# Side-chain swaps in a minibinder against a DUF2789 protein

The target was a DUF2789 domain-containing protein from Betaproteobacteria.

Target sequence: MDTTTHHDMQALFCQLGLPDSPAEIKQFIRLHRPLPQTLNLSEAPFWNASQVAFIREQWHQDDGDWCGQIDQLNALLREHPDPSELAQAPNDSTGG

Starting binder: SYIIRRIREETTELALKILNGEDPEKVKEEIWSLLQEVYSLILEHFREYGEDMSEEERYYQENLEYNVYLLTQLFYIAQYLIELRRANQ

This is the structural model for those sequences.
């Protein structure tokens, strides 16, 4: 079963005006997951207004170019982070 | 660093506003504003150092990321309190 998901995700991030290297995409998902189950993707606090508009216009267009990539991003953002990411509360430090 | 300490202190102040019952719509807006600043700091730091951060650079990144997590939880709590107030009208 073929999927071009990783290439399509880079294109989506580019279209949204976000940093779109594989490392930057991974960082974005790590930073923002998990979205609450009841929160619509477009309601998340990390979008700007044009990104919200793009998601709202493109996500529900079954024959649109971006629906599948937005679905995948939505799913990735709802995955639970690793427990080690949640359990590490870094100390406040002036010695950095 | 100064930046990490300031952001931590502001985050604590916002948490206290929620606990003290201040207007959750107003507190939600304040949380959102601080989130935008911290997102910018994280993006700038990641652009400068990328995947090959030293231990010190990673520590800075991880502190900011943890603060985004805290602020995001406060944002969702504030939203819940807004909905709860509407349900009790």
């Amino acid at each position: 079963m073929d999927t071009t998901t990783h290439h399509d995700m880079q294109a989506l991030f580019c279209q949204l005006g976000l940093p779109d290297s594989p490392a930057e995409i991974k960082q974005f998902i790590r930073l923002h997951r998990p979205l609450p189950q009841t929160l619509n993707l477009s309601e998340a606090p990390f979008w700007n207004a044009s990104q919200v508009a793009f998601i709202r216009e493109q996500w529900h267009q079954d024959d649109g170019d971006w629906c599948g990539q937005i679905d995948q991003l939505n799913a990735l953002l709802r995955e639970h982070p690793d427990p080690s990411e949640l359990a590490q509360a870094p100390n406040d430090s002036t010695g950095g | 660093s100064y930046i990490i300490r300031r952001i931590r202190e502001e985050t604590t102040e916002l948490a206290l506003k929620i606990l003290n019952g201040e207007d959750p719509e107003k507190v939600k807006e304040e949380i959102w504003s601080l989130l935008q600043e911290v997102y910018s700091l994280i993006l700038e730091h990641f652009r400068e150092y990328g995947e090959d951060m030293s231990e010190e650079e990673r520590y800075y990144q991880e502190n900011l990321e943890y603060n985004v997590y805290l602020l995001t939880q406060l944002f969702y709590i504030a939203q819940y309190l807004i909905e709860l107030r509407r349900a009790n009208q």

All structures and outcomes here came from model predictions, not from experiments.

## Round 1: L19→I, N63→S, Q79→H

For binding to the target, L19→I, N63→S and Q79→H together were predicted to be beneficial, and this variant became the current lead. Binder positions 19 and 63 had no lasting target contact before or after. On helix 3, Q79 had also been idle, but H79 rested against target L39. A ring covering that hydrophobic side chain plausibly helped, though no swap was tested alone.

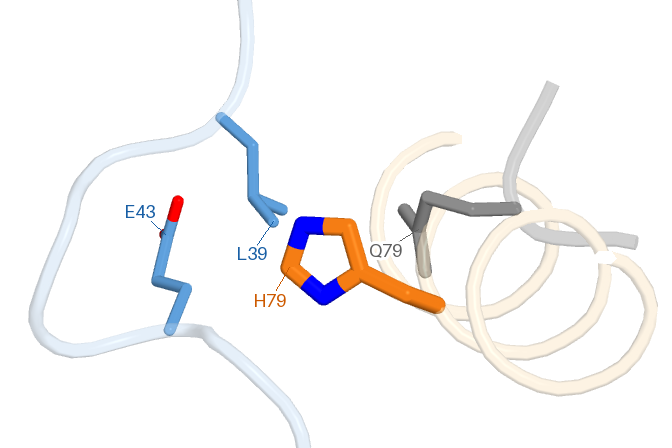
Q79→H beside target L39 and E43, with the old side chain gray, the new one orange and target residues blue. Only one of the repeated predictions is pictured each time, with dashes for its possible hydrogen bonds; the text follows the consensus of the predictions, so the two can differ.

## Round 2: L43→M, F75→Y

With L43→M and F75→Y, the binder was expected to bind about as strongly as the current lead, which stayed in place. On helix 2, L43 had leaned on target P19, which M43 only grazed. On helix 3, Y75 lay against target P45 as F75 had, so the added hydroxyl seemed to offer little.

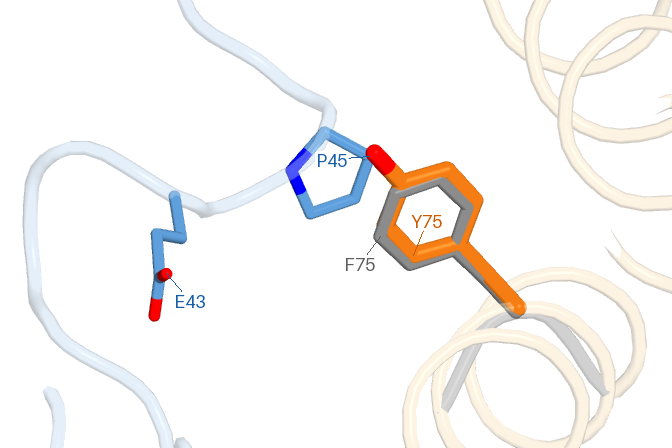
F75→Y near target E43 and P45, with the old binder laid onto the new pose.

## Round 3: L43→M, E65→A, F75→Y

The binder carrying L43→M, E65→A and F75→Y fell far short of the current lead in predicted binding and was dropped. Only E65→A separated it from round 2, which tied the loss to that swap. On helix 3, E65 had hydrogen-bonded to target Q27, formed a salt bridge with target R30 and packed against target L31. Alanine kept only a faint touch on L31, and M43 reaching both target P19 and E24 evidently did not compensate.

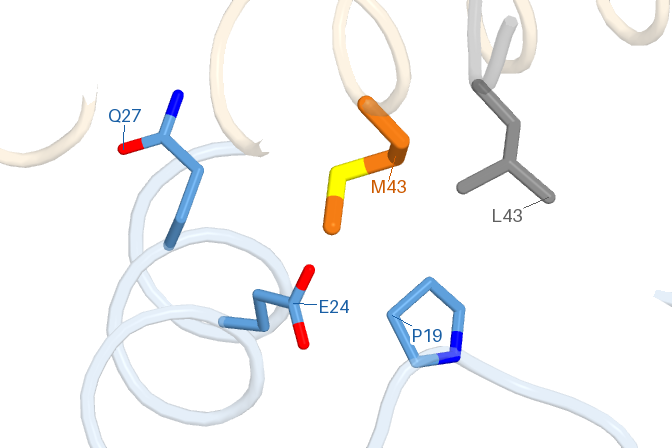
L43→M among target P19, E24 and Q27.

## Round 4: T72→K, Y80→M

T72→K with Y80→M was computed to be detrimental to binding, and neither was kept. On helix 3, T72 had just brushed target P45, whereas the longer K72 hydrogen-bonded to the backbone of target L31 and H32. M80, lacking a hydroxyl, lost the bond from Y80 to target T38. That loss, or the cost of confining a charged lysine, may have outweighed the new bonds.

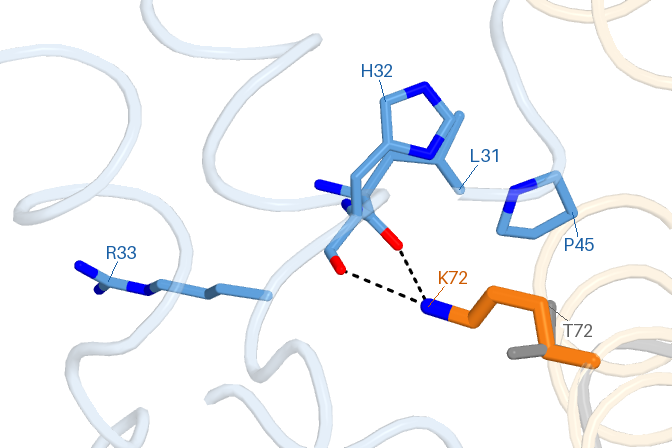
T72→K near target L31, H32, R33 and P45, with the old binder laid onto the new pose.

## Round 5: Y39→K, Y76→R, Y80→L

Given Y39→K, Y76→R and Y80→L, the binder was predicted to bind far less strongly and was set aside. The model could not place it reliably, leaving its new contacts unknown. Binder Y39, on helix 2, had met target H32 and F46, while Y76, on helix 3, had covered target P36 and L39. Charged side chains probably suited these largely nonpolar surfaces poorly, and L80 could not hydrogen-bond to target T38.

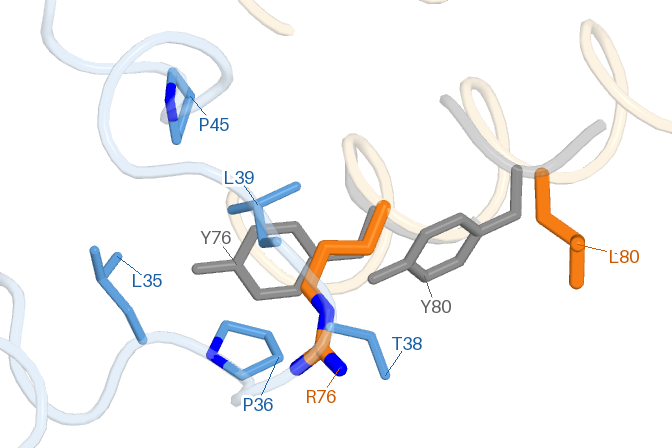
Y76→R and Y80→L near target L35, P36, T38, L39 and P45, with the variant laid onto the earlier pose.

## Round 6: Y39→F, L43→A, R47→P, E65→F

The variant with Y39→F, L43→A, R47→P and E65→F underperformed the current lead in modelled binding and was discarded. Binder positions 43, 47 and 65 all lost touch with the target, removing the salt bridges to its E24 and R30. Proline may also have disturbed helix 2. The binder shifted, with its F39 meeting target F46 and W47, while its W32 and Q36 lost their hydrogen bonds to the backbone of target P45.

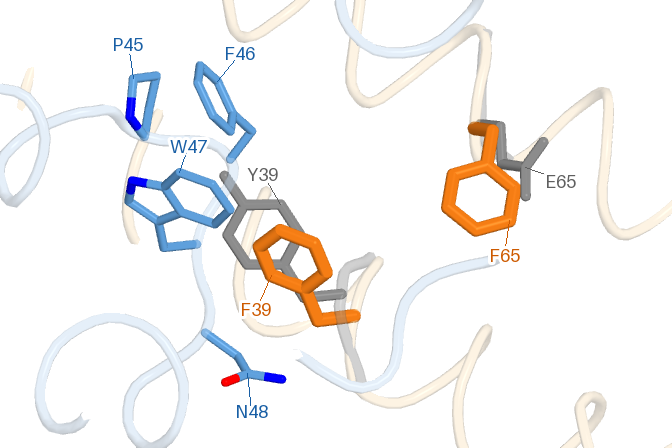
Y39→F and E65→F, with target P45, F46, W47 and N48 drawn and the old binder laid onto the new pose.

## Round 7: R8→T, T11→I, W32→K, Y39→A

Taken together, R8→T, T11→I, W32→K and Y39→A were neutral for predicted binding, so the current lead stood. The two helix 1 positions made no stable target contact. On helix 2, K32 still lay against target P45 but lost the backbone bond made by W32, and A39 gave up the tyrosine's contacts. In apparent compensation, binder L35 reached target F46 and binder Q36 bonded to the backbone of target W47.

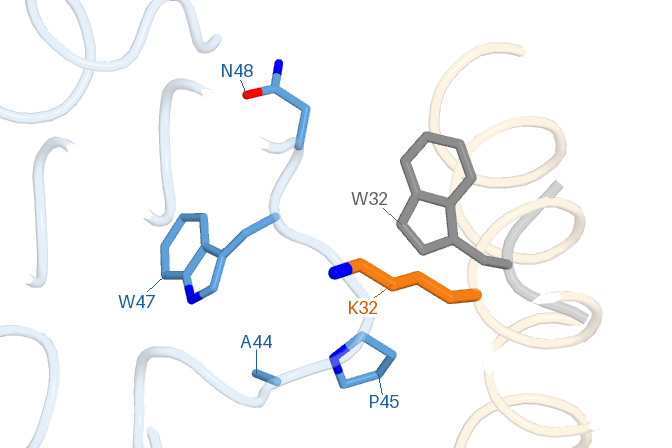
W32→K near target A44, P45, W47 and N48.

## Round 8: W32→M, L35→F, Y39→V

Once edited by W32→M, L35→F and Y39→V, the binder was expected to bind much more weakly and was not kept. No trustworthy binding arrangement emerged. Binder W32 and L35 had both sat against target P45, so a rigid phenylalanine at 35 may have crowded that loop. Valine, branched close to the backbone, also tends to suit helices poorly.

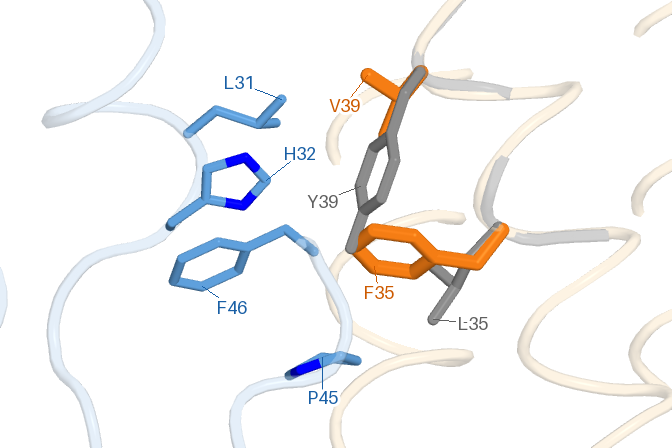
Y39→V and L35→F near target L31, H32, P45 and F46, with the variant laid onto the earlier pose.

## Round 9: L35→F, Y39→T, E83→D

The binder bearing L35→F, Y39→T and E83→D trailed the current lead badly in predicted binding and was dropped, again without a dependable placement. Binder E83, on helix 3, had held no regular target contact, which pointed toward the helix 2 swaps. This round and round 8 both combined F35 with a β-branched residue at 39, so their effects could not be separated.

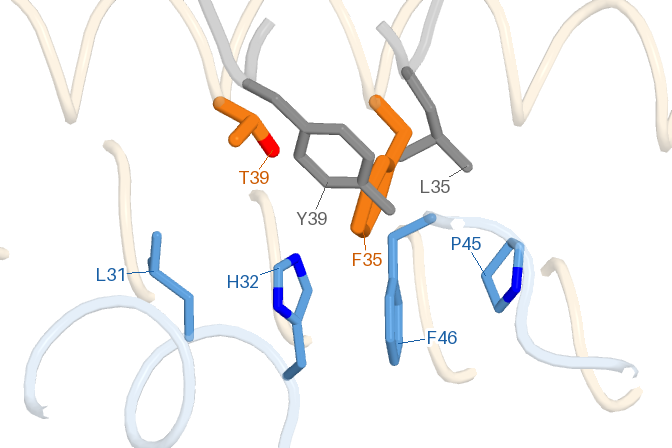
Y39→T and L35→F near target L31, H32, P45 and F46.

## Round 10: K28→R, W32→K, Y39→A

In the model, K28→R, W32→K and Y39→A were jointly neutral for binding and were not adopted. Binder position 28, on helix 2, never settled against the target, and A39 only skimmed target L31 and H32. K32 stayed on target P45 but now bonded to the backbone of target W47. Binder L35 and Q36 gained the same contacts as in round 7, suggesting again that the two large aromatics were replaceable.

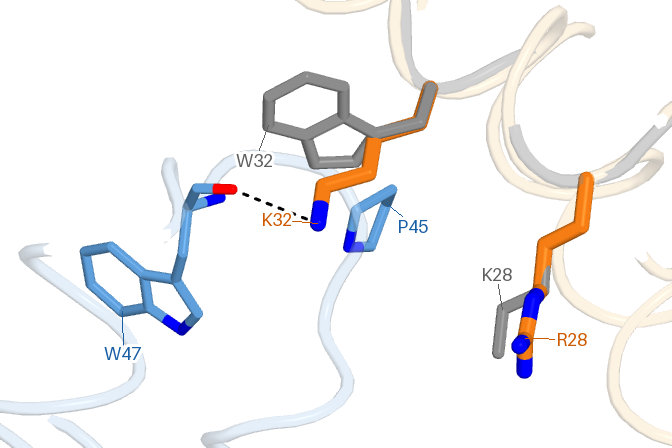
W32→K and K28→R, with target P45 and W47 drawn and the old binder laid onto the new pose.

## Round 11: Q36→W, E65→R, H79→E

With Q36→W, E65→R and H79→E, the binder was predicted to bind far less strongly, found no convincing position and was set aside. Each swap carried a plausible cost. Tryptophan replaced a compact amide bonded to the backbone of target P45, arginine put a positive charge where E65 had paired with target R30, and glutamate replaced the ring on hydrophobic target L39.

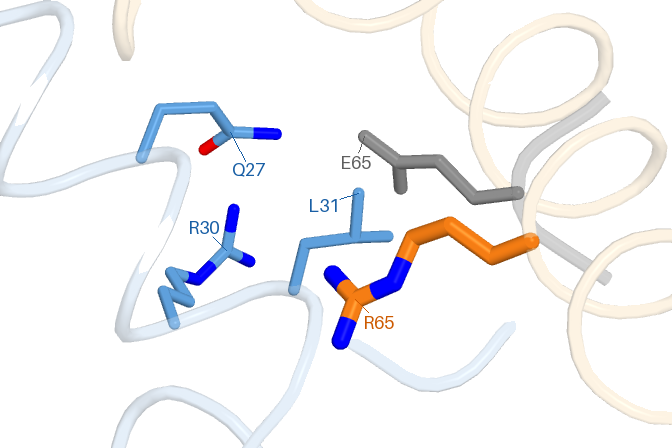
E65→R near target Q27, R30 and L31.

## Round 12: W32→Q, L43→M, E62→D, T72→S

The variant carrying W32→Q, L43→M, E62→D and T72→S outperformed the current lead in predicted binding and replaced it. Q32 kept the contact with target P45 without the tryptophan's backbone bond, while M43 extended beyond target P19 to E24 and Q27. S72 remained marginal, and D62, on helix 3, stayed out of contact like E62.

The binder also shifted, bringing its F75 onto target A44 and its Y76 onto target P45, although its Q36 lost a backbone bond. L43→M had brought no gain in round 2, so the benefit may have come from this overall reseating.

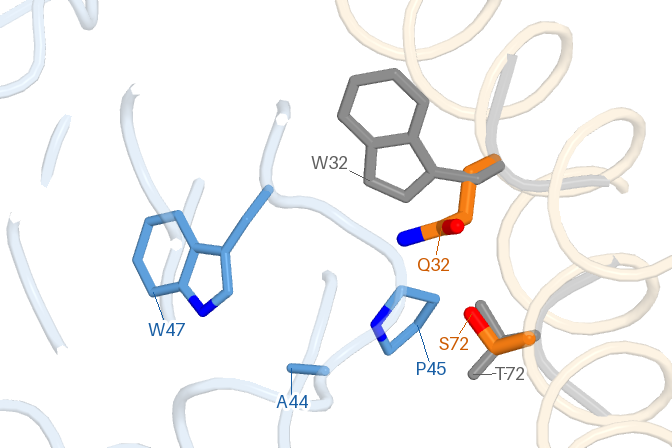
W32→Q and T72→S near target A44, P45 and W47, with the old binder laid onto the new pose.

## Round 13: M43→R, S72→F, H79→W

For modelled binding, M43→R, S72→F and H79→W were strongly detrimental and were discarded. The variant could not be positioned with confidence. Arginine added charge where methionine had packed, phenylalanine added bulk near target P45, and tryptophan enlarged the ring that had lain against target L39 and E43. Crowding was a possible cause.

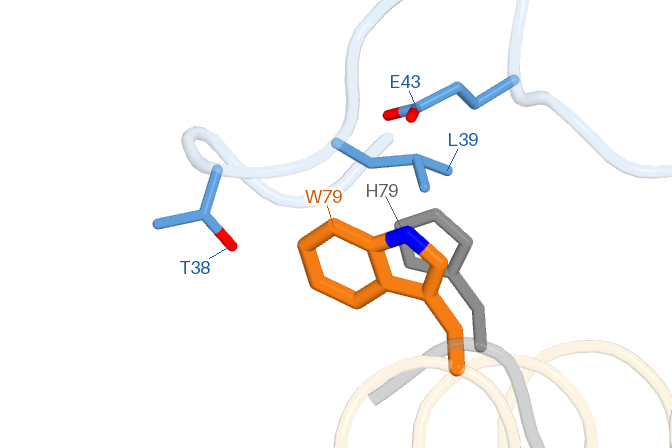
H79→W near target T38, L39 and E43.

## Round 14: R8→T, Y39→A

Edited by R8→T and Y39→A, the binder was expected to bind far more strongly and became the current lead. Binder position 8 again made no lasting contact. In the reseated binder, Y39 had pressed on target F28 and L31, whereas A39 only grazed target L31 and H32. The binder moved again: its Q36 bonded to the backbone of target P45 and W47, its Y66 reached target A87, and its Y76 left target P45.

Removing the ring probably let helix 2 fit the target loop better. Y39→A had been part of neutral sets in rounds 7 and 10, so any benefit seemed to depend on the accompanying residues.

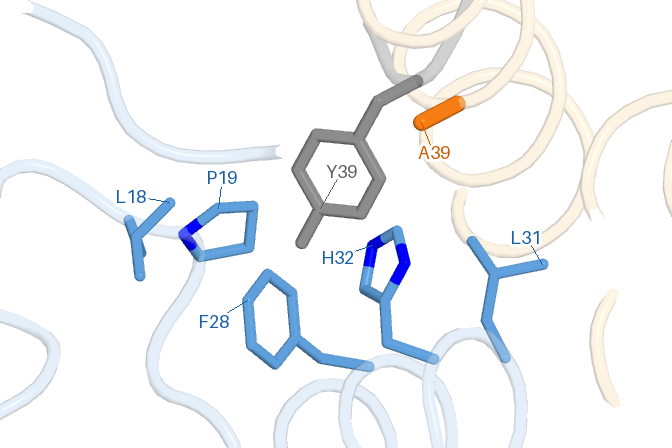
Y39→A near target L18, P19, F28, L31 and H32.

## Round 15: I3→T, I4→V, E65→A, F75→Y

The binder with I3→T, I4→V, E65→A and F75→Y matched the current lead in predicted binding and did not displace it. The helix 1 swaps made no stable target contact. A65 again lost the polar links to target Q27 and R30, and binder R47 and Y66 lost their partners too. Y75 stayed on target A44 and P45 and added a hydrogen bond to the backbone of target E43. That bond, or the improved fit elsewhere, may have cushioned a swap that had been costly in round 3.

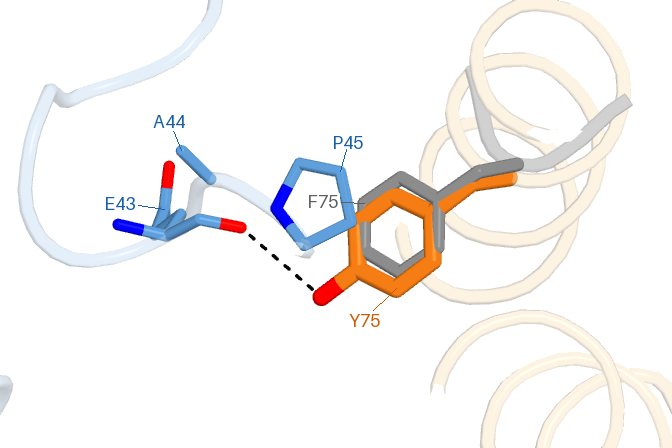
F75→Y near target E43, A44 and P45.

## Round 16: E65→Y, V68→E

E65→Y with V68→E was predicted to be highly detrimental to binding, and both were dropped. Y65 still touched target L31 but lost the bonds to target Q27 and R30. One helical turn away, E68 hydrogen-bonded to target H32, yet set a charge against target L31 where valine had offered a nonpolar surface, probably a poor trade. Binder R47 and Y66 again lost contacts.

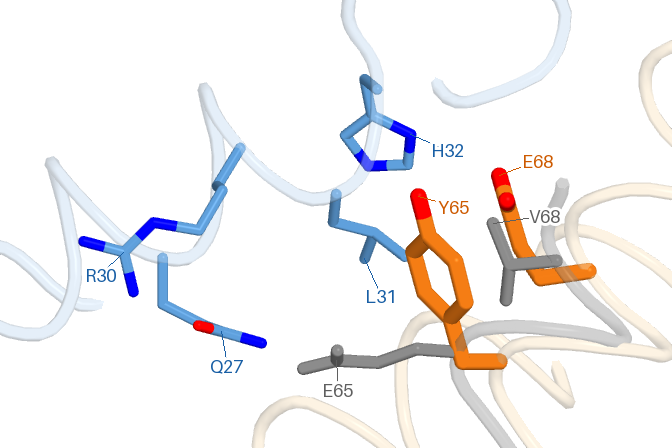
E65→Y and V68→E near target Q27, R30, L31 and H32.

## Round 17: Q32→D, R47→Q, Y66→F

After Q32→D, R47→Q and Y66→F, the binder was computed to bind far less strongly, and the current lead remained. Q32 had been donating hydrogen bonds to the backbone of target P45 and W47, which a charged aspartate side chain could not do. Q47 reduced the salt bridge with target E24 to a hydrogen bond. On helix 3, F66 lost the tyrosine's contacts with target A87, Q88 and A89. Any of these losses could have contributed.

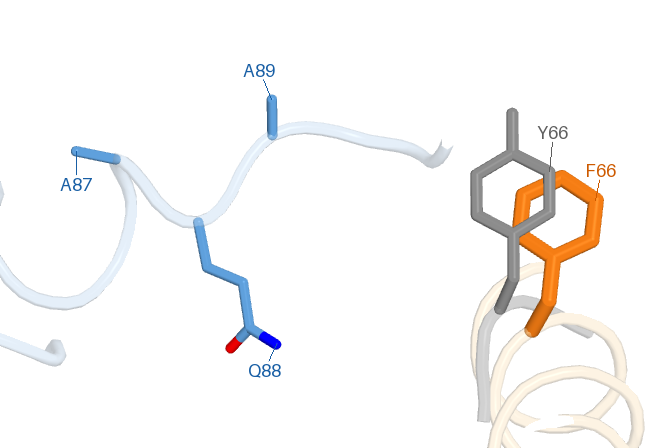
Y66→F near target A87, Q88 and A89.

## What this target wants

The best design came from round 14 and carried R8→T, L19→I, W32→Q, Y39→A, L43→M, E62→D, N63→S, T72→S and Q79→H. Its interface was modelled with confidence, and its predicted binding far exceeded that of the starting binder.

Final binder: SYIIRRITEETTELALKIINGEDPEKVKEEIQSLLQEVASLIMEHFREYGEDMSEEERYYQDSLEYNVYLLSQLFYIAHYLIELRRANQ

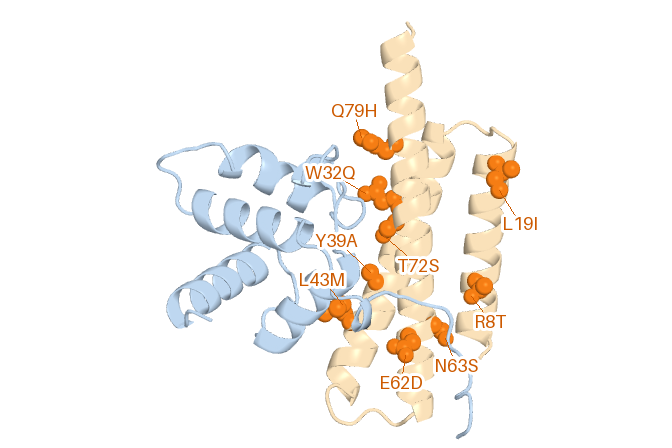
The whole final complex, with the target pale blue, the binder pale orange and side chains that differ from the start as orange spheres.

The predictions favored a binder that engaged the target with helices 2 and 3. At the target's A44–W47 loop, they favored glutamines at binder positions 32 and 36 to bond with the backbone, supported by leucine at 35 and an aromatic ring at 75.

Along the target's A23–L31 helix, they favored nonpolar packing from binder I42, M43, F46 and V68, flanked by opposite charges: binder R47 for target E24 and binder E65 for target R30, although E65 was dispensable in one combination. Binder Y76, H79 and Y80 covered target P36, T38 and L39, while binder Y59, Y66 and Y69 met the target's A87–P90 stretch.

Small side chains at binder positions 39 and 72 suited the best-ranked fit. The predictions disfavored variants with more bulk at 35, 36, 72 or 79, a β-branched residue at 39, an aromatic or positive residue at 65, or charge on the nonpolar contacts at 68 and 76. Because these swaps came in groups, each was a warning sign and not an isolated effect.